Biochemist: The target is an N-acetyltransferase from Pseudomonadota, possibly a single domain of it: MQLSIREAVAAEAEEIAAVRMAAANELTRRFGLGLWSSTTTTNAVMLAMKHGRVIIATHGPVIVGTLTLSKRKPWAIDKSYFTRVKTPIYLTNMAITPHAQSQGVGRALLADADVRTRTWPGGAGRAIRLDAFDADAGAGGFYERCGYRERGRIVFKSAPLIYFERLLPPNAA

The starting minibinder is: MILEMFYDKDTGNSIFFIYDDDDDEEKIKAKFKDDNIVELIYPDGTIKTFHIYKKEKLDDSEVVIYYTERI

Folding the sequences together gives this model.
Amino acid sequence: MQLSIREAVAAEAEEIAAVRMAAANELTRRFGLGLWSSTTTTNAVMLAMKHGRVIIATHGPVIVGTLTLSKRKPWAIDKSYFTRVKTPIYLTNMAITPHAQSQGVGRALLADADVRTRTWPGGAGRAIRLDAFDADAGAGGFYERCGYRERGRIVFKSAPLIYFERLLPPNAA
Amino acid sequence: MILEMFYDKDTGNSIFFIYDDDDDEEKIKAKFKDDNIVELIYPDGTIKTFHIYKKEKLDDSEVVIYYTERI
């Protein structure tokens, strides 16, 4: 499989929302209704593009995966759990279309995120921070296999979460 | 399984080669020339030539990164 990874444009927001919905629906099919059973609108993706960088992986003309990188800290993250760094970058909205799962798309998106964070406009990012559901439906094992380190477990508004961090050396790229 | 990433410094975009036994006829082909030049050959016959200025292996993810610039 070959992937192209780039920043999305506004015209792609509807397809990106469909990828996020398909991934959420697959988790619901596998694990039942839960916190992962959220909906995503085209407008929610457009808002993510305004406040962050929506990254897509394409296989030919088809979007097969997405994530969002932002300097904006998510409400669910308590930064005191993470290594103090000058420029942390937050990863949200990771989703891979069900038919492309377990084929390296996620690893490719995270490797691209490393390089994009190290080359961040206006100043290199020094860490990637994220939260995942602390549940069988959560992707915690995947992030560990990709070199992320667990930083803590919390409950945020009744949602059990695991914090993960990837530290990035300042002289990369 | 090893992933090869070709990072394009001029665009900030990347192409990933995920090596399975997949005979996809619509593959981009990477042809390494000399120590630090790669040609990406597209299915339509378009050739893009890049200078490799850095190579990195991500320890935990089995990814090799070629940092490139268009020439």

Structural biologist: Every structure and outcome we discuss is a computational prediction, and none has been measured.

Biochemist: How does the binder fare with K54E/E56D, both in its fifth strand?

Structural biologist: The calculation disfavors that variant, so the starting design remains the baseline. K54 only grazes the target's C-terminal tail, and E54 finds no lasting partner. D56 keeps the salt bridge that E56 makes to target R118. Elsewhere, binder L3, N13 and F16 each lose some packing, so the shorter acid may shift the fit, though either substitution could be responsible.

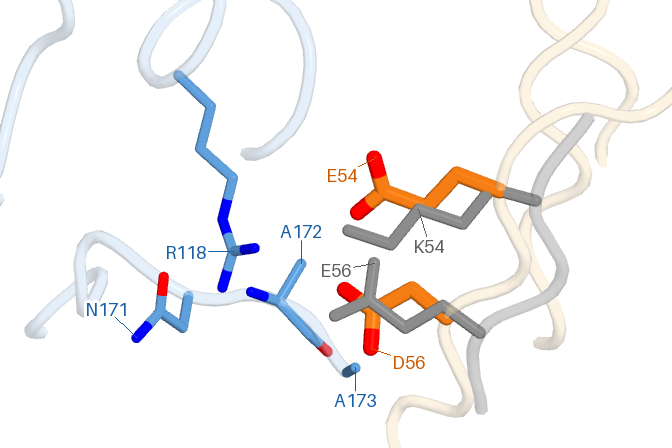
K54E/E56D beside target R118 and N171 to A173, with old side chains in gray, new ones in orange and target residues in blue. These views use one predicted model apiece and draw its polar contacts as dashes; only those that persist from model to model count as bonds in the text.

Biochemist: What about D22E/Y67R?

Structural biologist: That is a large predicted loss, with no reliable placement on the target. In the baseline, loop residue D22 hardly reaches the target, whereas Y67, in the sixth strand, rests on target V115 and A173 and hydrogen-bonds to R118. Putting another positive charge beside R118, in place of a packing ring, is the likelier problem.

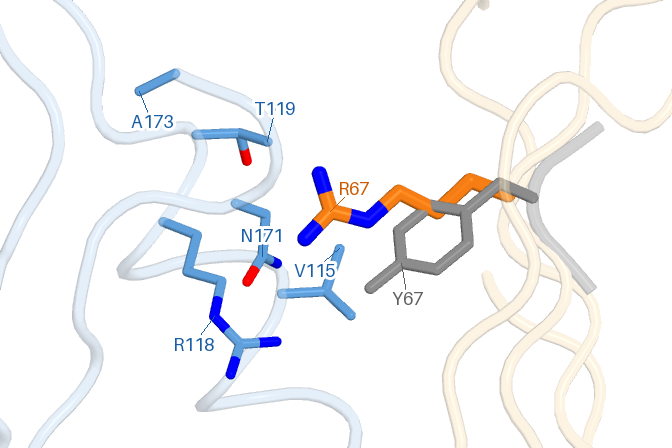
Y67R with target V115, R118, T119 and A173.

Biochemist: And L3Q/D60M, in the first strand and a loop?

Structural biologist: The prediction is essentially unchanged, and the baseline stays. Binder L3 lies against target R107 and A108, but Q3 just brushes R107. M60 gives up the contact of D60 with target G147. Binder F16 also loses some packing, and the contacts don't explain why all this costs so little.

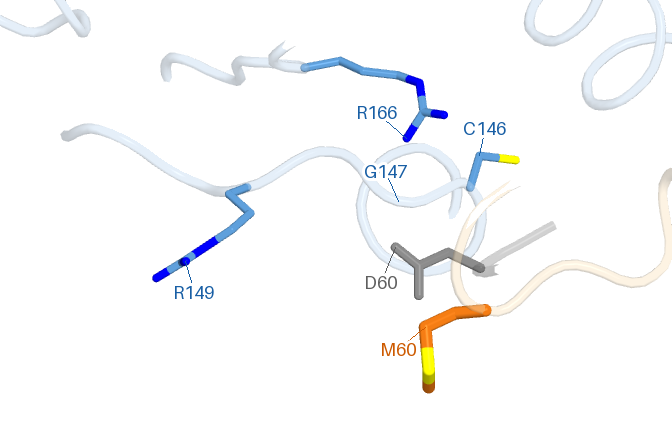
D60M near target C146, G147, R149 and R166.

Biochemist: What happens with E56F/I65Y, in the fifth and sixth strands?

Structural biologist: It is strongly disfavored by the calculation, which finds no dependable binding arrangement. F56 cannot replace the salt bridge from E56 to target R118. I65 only skims target V115, and a tyrosine there may be too bulky. Lost charge pairing and crowding are both plausible causes.

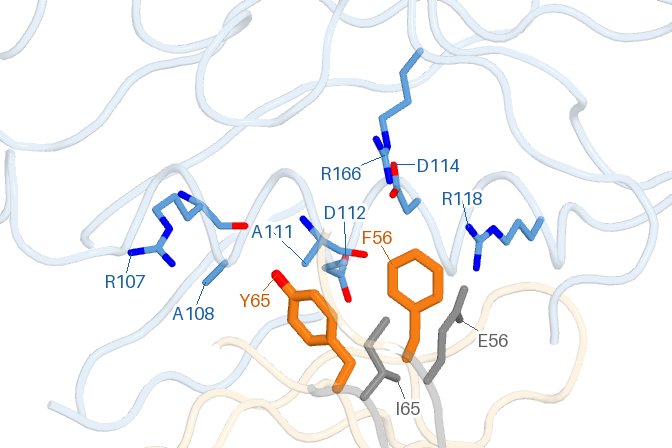
E56F/I65Y laid onto the earlier design's pose, near target A111, D114 and R118.

Biochemist: How about the loop substitutions D22I/D60E?

Structural biologist: They bring neither a predicted gain nor a loss. I22 has no persistent target contact, and E60 sits against target G147 as D60 does. New hydrogen bonds join binder M1 to target R107 and binder D20 to the backbone of target M1, but the baseline stands.

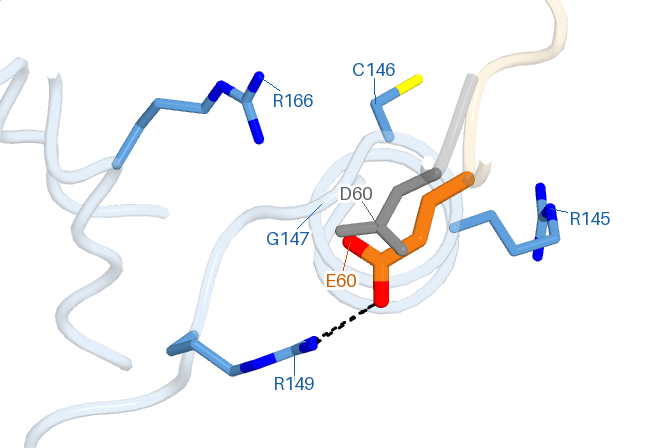
D60E near target R145, G147 and R166.

Biochemist: What does M1Q/G12W do?

Structural biologist: It produces a large predicted loss. Q1 drops the faint contact between binder M1 and target R107. In the second strand, W12 keeps the glycine's backbone hydrogen bond to target R116 and adds packing on T119 and P121. Meanwhile, binder L3, N13 and F16 lose contacts. Accommodating the ring, or losing glycine's backbone freedom, may disturb the surrounding fit.

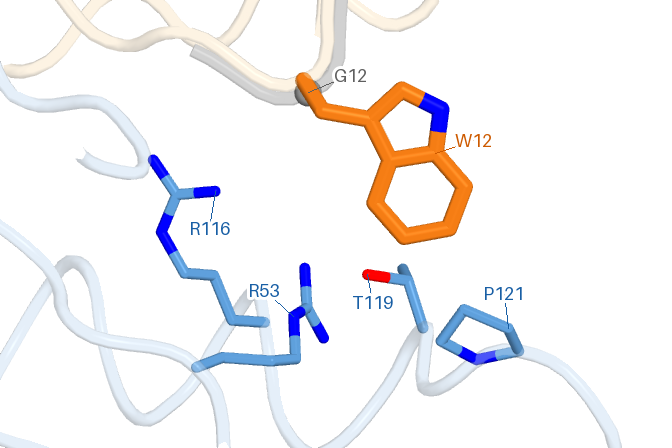
G12W with target R116, T119 and P121.

Biochemist: And I41L, in the fourth strand?

Structural biologist: This one is favored by the calculation and becomes the baseline. I41 has no consistent target contact, while L41 is modelled with a backbone hydrogen bond to target Q2. That glutamine also gains binder I15 as a neighbor and loses K27 and I28. Since leucine offers the same backbone groups as isoleucine, I suspect an indirect adjustment of the fit.

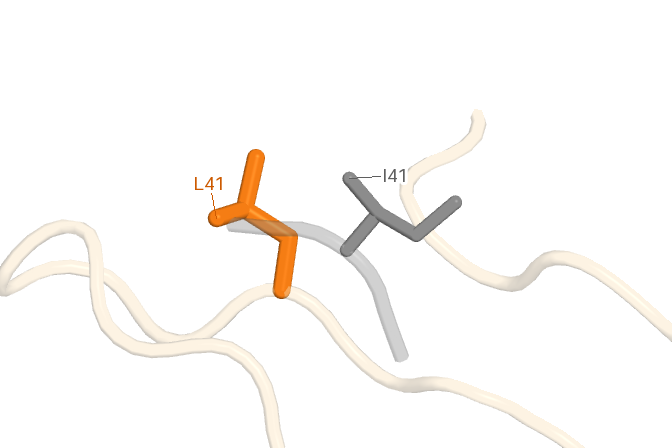
I41L, with no target residue close enough to be drawn.

Biochemist: What comes of adding F16V/S61L, in the second strand and a loop?

Structural biologist: A further predicted gain, and both substitutions join the baseline. V16 retains the backbone pairing with target L3 and the packing on I5 and A108, giving up the phenylalanine's reach to A111 and D112. S61 scarcely meets target R107, but L61 makes a backbone hydrogen bond to it and nestles against L110, A111, C146 and R166. Neighboring binder D60 takes over from D59 in a salt bridge to R166.

Valine suits a strand, and leucine covers a partly nonpolar patch that serine cannot. Either or both could account for the gain.

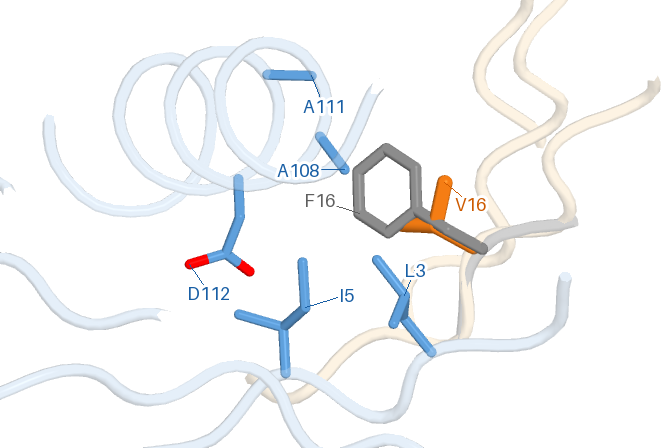
F16V with target L3, I5, A108, A111 and D112.

Biochemist: Does the loop substitution K27V make a difference?

Structural biologist: The calculation is indifferent to it, so K27 stays. The lysine has no stable target contact in this baseline, and valine touches target Q2. A small nonpolar contact with a polar side chain probably offers little.

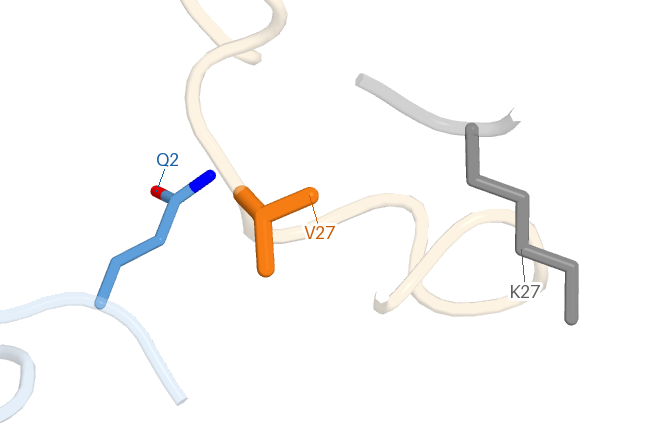
K27V near target Q2, with the old binder laid onto the new pose.

Biochemist: What about V16D/I18L, both in the second strand?

Structural biologist: The calculation disfavors them heavily. D16 still pairs with the backbone of target L3, but it loses I5 and sets a charge against nonpolar L3 and A108. I18 pairs with the backbone of target M1 and packs against M1, L3 and G104, while L18 keeps only G104. A poorly solvated acid and weakened strand pairing could both contribute.

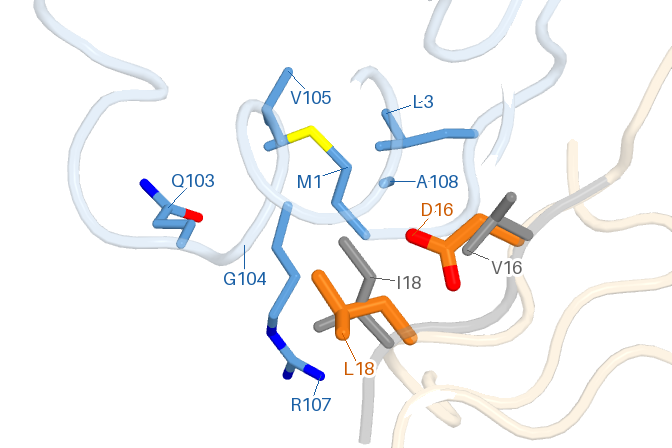
V16D/I18L with target M1, L3, G104 and A108.

Biochemist: And V16T/Y67E?

Structural biologist: That gives a predicted loss too, though a smaller one. Threonine has valine's shape and preserves the backbone pairing, but it is more polar and loses target I5. E67 trades the tyrosine's hydrogen bond to target R118 for a salt bridge and no longer covers V115, which binder M5 also leaves. The new charge pair apparently cannot make up for the missing nonpolar contacts.

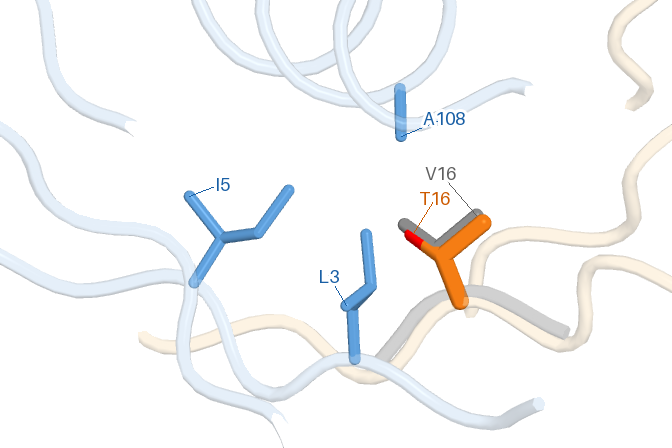
V16T with target L3, I5 and A108.

Biochemist: How does M1V/L61Y compare?

Structural biologist: It comes out level in the prediction and is not carried forward. V1 keeps a backbone hydrogen bond to target R107 but loses the methionine's contact with Q103. Y61 preserves the leucine's contacts and adds hydrogen bonds to target D114 and R166, while binder M5 slips off V115. Those bonds may do little more than replace bonds to water.

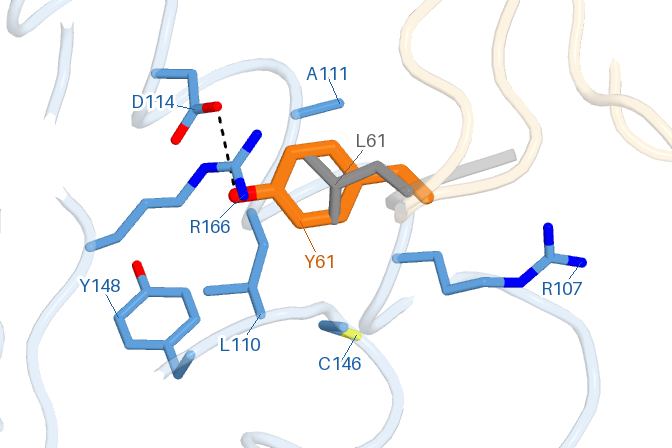
L61Y with target R107, L110, D114, C146 and R166.

Biochemist: What about L61F alone?

Structural biologist: Again there is no appreciable predicted change, so leucine remains. F61 occupies the same patch and extends its packing to target R107 and D114. The site seems to have room for a ring, but leucine may already cover the useful nonpolar surface.

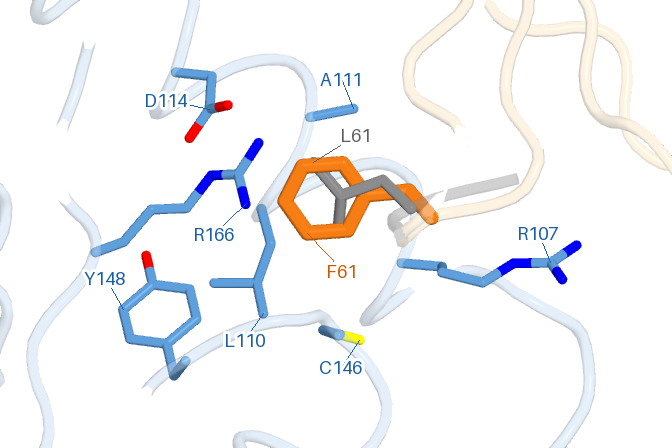
L61F with target R107, L110, A111, D114 and C146.

Biochemist: And S14F, in the second strand?

Structural biologist: It is neutral by the calculation, and the baseline holds. Both residues pair with the backbone of target I5. F14 exchanges the serine's hydrogen bond to target D112 for packing on D112 and V115, while binder M5 loses those same partners. It looks as though one side chain simply takes over from another.

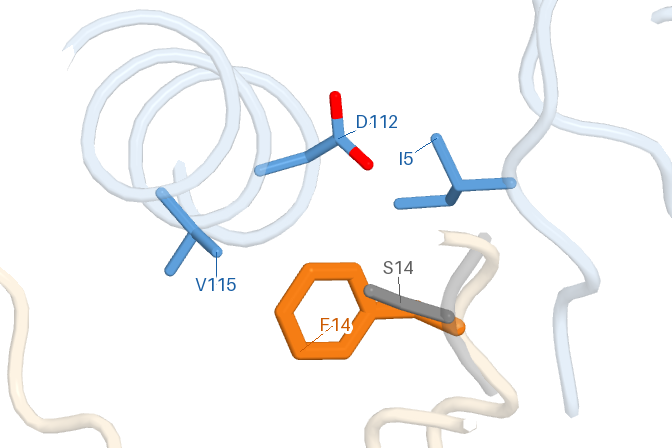
S14F with target I5, D112 and V115.

Biochemist: What is the effect of K29P, in the third strand?

Structural biologist: The variant is neither favored nor disfavored, and K29 is kept. The lysine has no regular target partner, and proline comes only marginally into contact with target Q2. The hydrogen bond from binder S14 to target D112 disappears, again suggesting that it is dispensable.

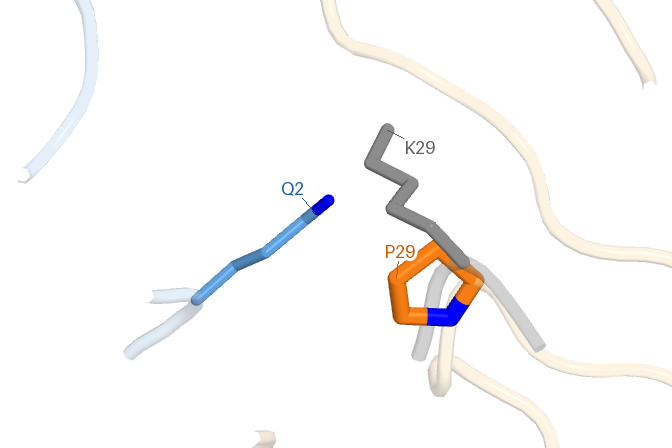
K29P near target Q2.

Biochemist: How does the first strand respond to M5I/Y7E?

Structural biologist: The predicted loss is large. Binder M5 stretches across A111, D112 and V115 on a target helix, whereas the shorter, branched isoleucine only brushes A108 and A111. E7 still touches target V115, but brings a charge where tyrosine offers a ring. Binder L61 also loses target L110. Poorer nonpolar coverage of the helix is a reasonable explanation, though the substitutions cannot be judged separately.

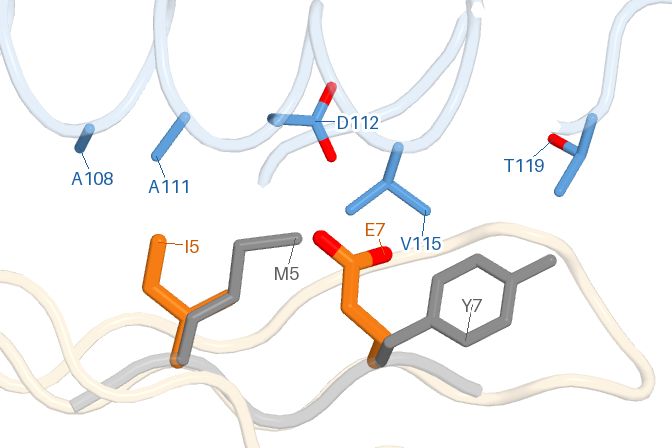
M5I/Y7E with target A108, A111, D112 and V115.

Biochemist: And V16E by itself?

Structural biologist: It is sharply disfavored by the calculation, with no trustworthy pose. V16 sits against target I5 and A108, beside the paired backbones, where a carboxylate would probably lose water without gaining a partner. This substitution stands alone, so it supports the idea that the charge also hurts in V16D/I18L.

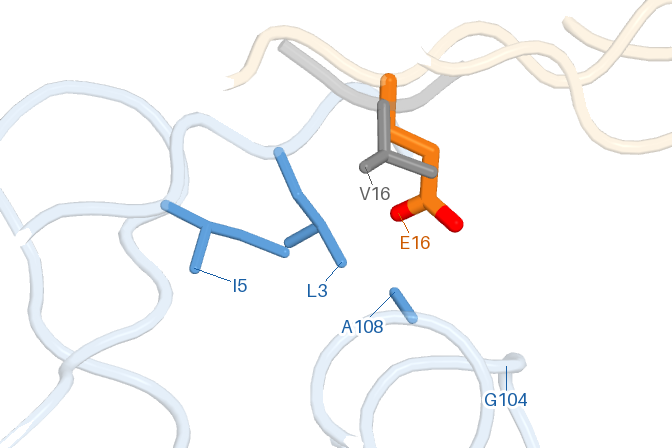
V16E with target L3, I5, G104 and A108.

Biochemist: What about L41Y/Y67W?

Structural biologist: The pair yields a predicted gain and becomes the baseline. L41 by now only grazes target Q2, and Y41 has no sustained target contact. W67 gives up the tyrosine's hydrogen bond to target R118 but packs across V115, R118 and T119. Binder L61 loses target A111, and K54 loses a hydrogen bond to the target's tail. The broader ring on the helix is the more visible explanation, although an indirect contribution from Y41 remains possible.

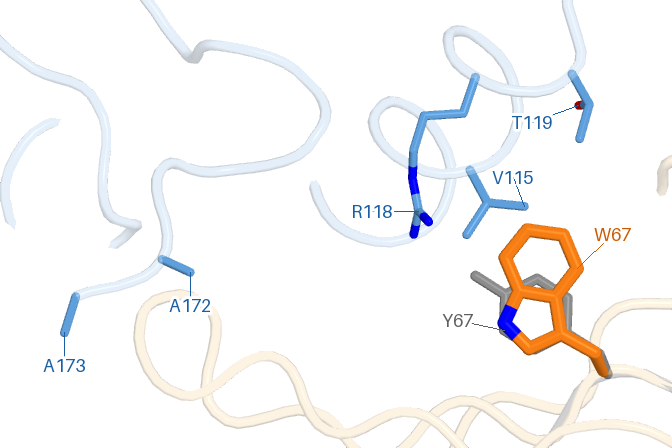
Y67W with target V115, R118 and T119.

Biochemist: Which design is best overall?

Structural biologist: That one, which differs from the start by F16V/I41Y/S61L/Y67W. It is strongly favored over the starting design by the calculation, and its interface is predicted with confidence. Its sequence is: MILEMFYDKDTGNSIVFIYDDDDDEEKIKAKFKDDNIVELYYPDGTIKTFHIYKKEKLDDLEVVIYWTERI

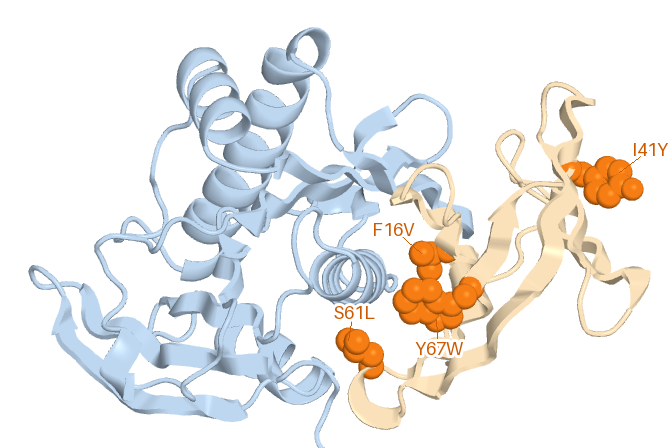
The whole final complex, with the target in pale blue, the binder in pale orange and side chains that differ from the start as orange spheres.

Biochemist: So what does this target want from a binder?

Structural biologist: The predictions favor a strand that pairs with the target's N-terminal strand, with binder S14, V16, I18 and Y19 bonding to the backbones of target I5, L3 and M1. Position 16 is best kept nonpolar, and valine is enough. Position 14 accepts serine or phenylalanine.

They also favor nonpolar coverage of the target helix from R107 to T119, supplied by binder M5, Y7, V63, I65 and a large aromatic residue at 67. At position 61, leucine or an aromatic ring suits the patch around target L110 and C146. Binder E56 and D60 offer acids to target R118 and R166, though the case for keeping E56 is stronger.

Above all, avoid an acid at binder position 16. Charges at 7 or 67, isoleucine at 5 or leucine at 18, and bulky rings at 12, 56 or 65 also deserve caution, although each appears only in a disfavored pair. Extra contacts alone bring no reliable predicted gain, especially when existing packing is lost along the way.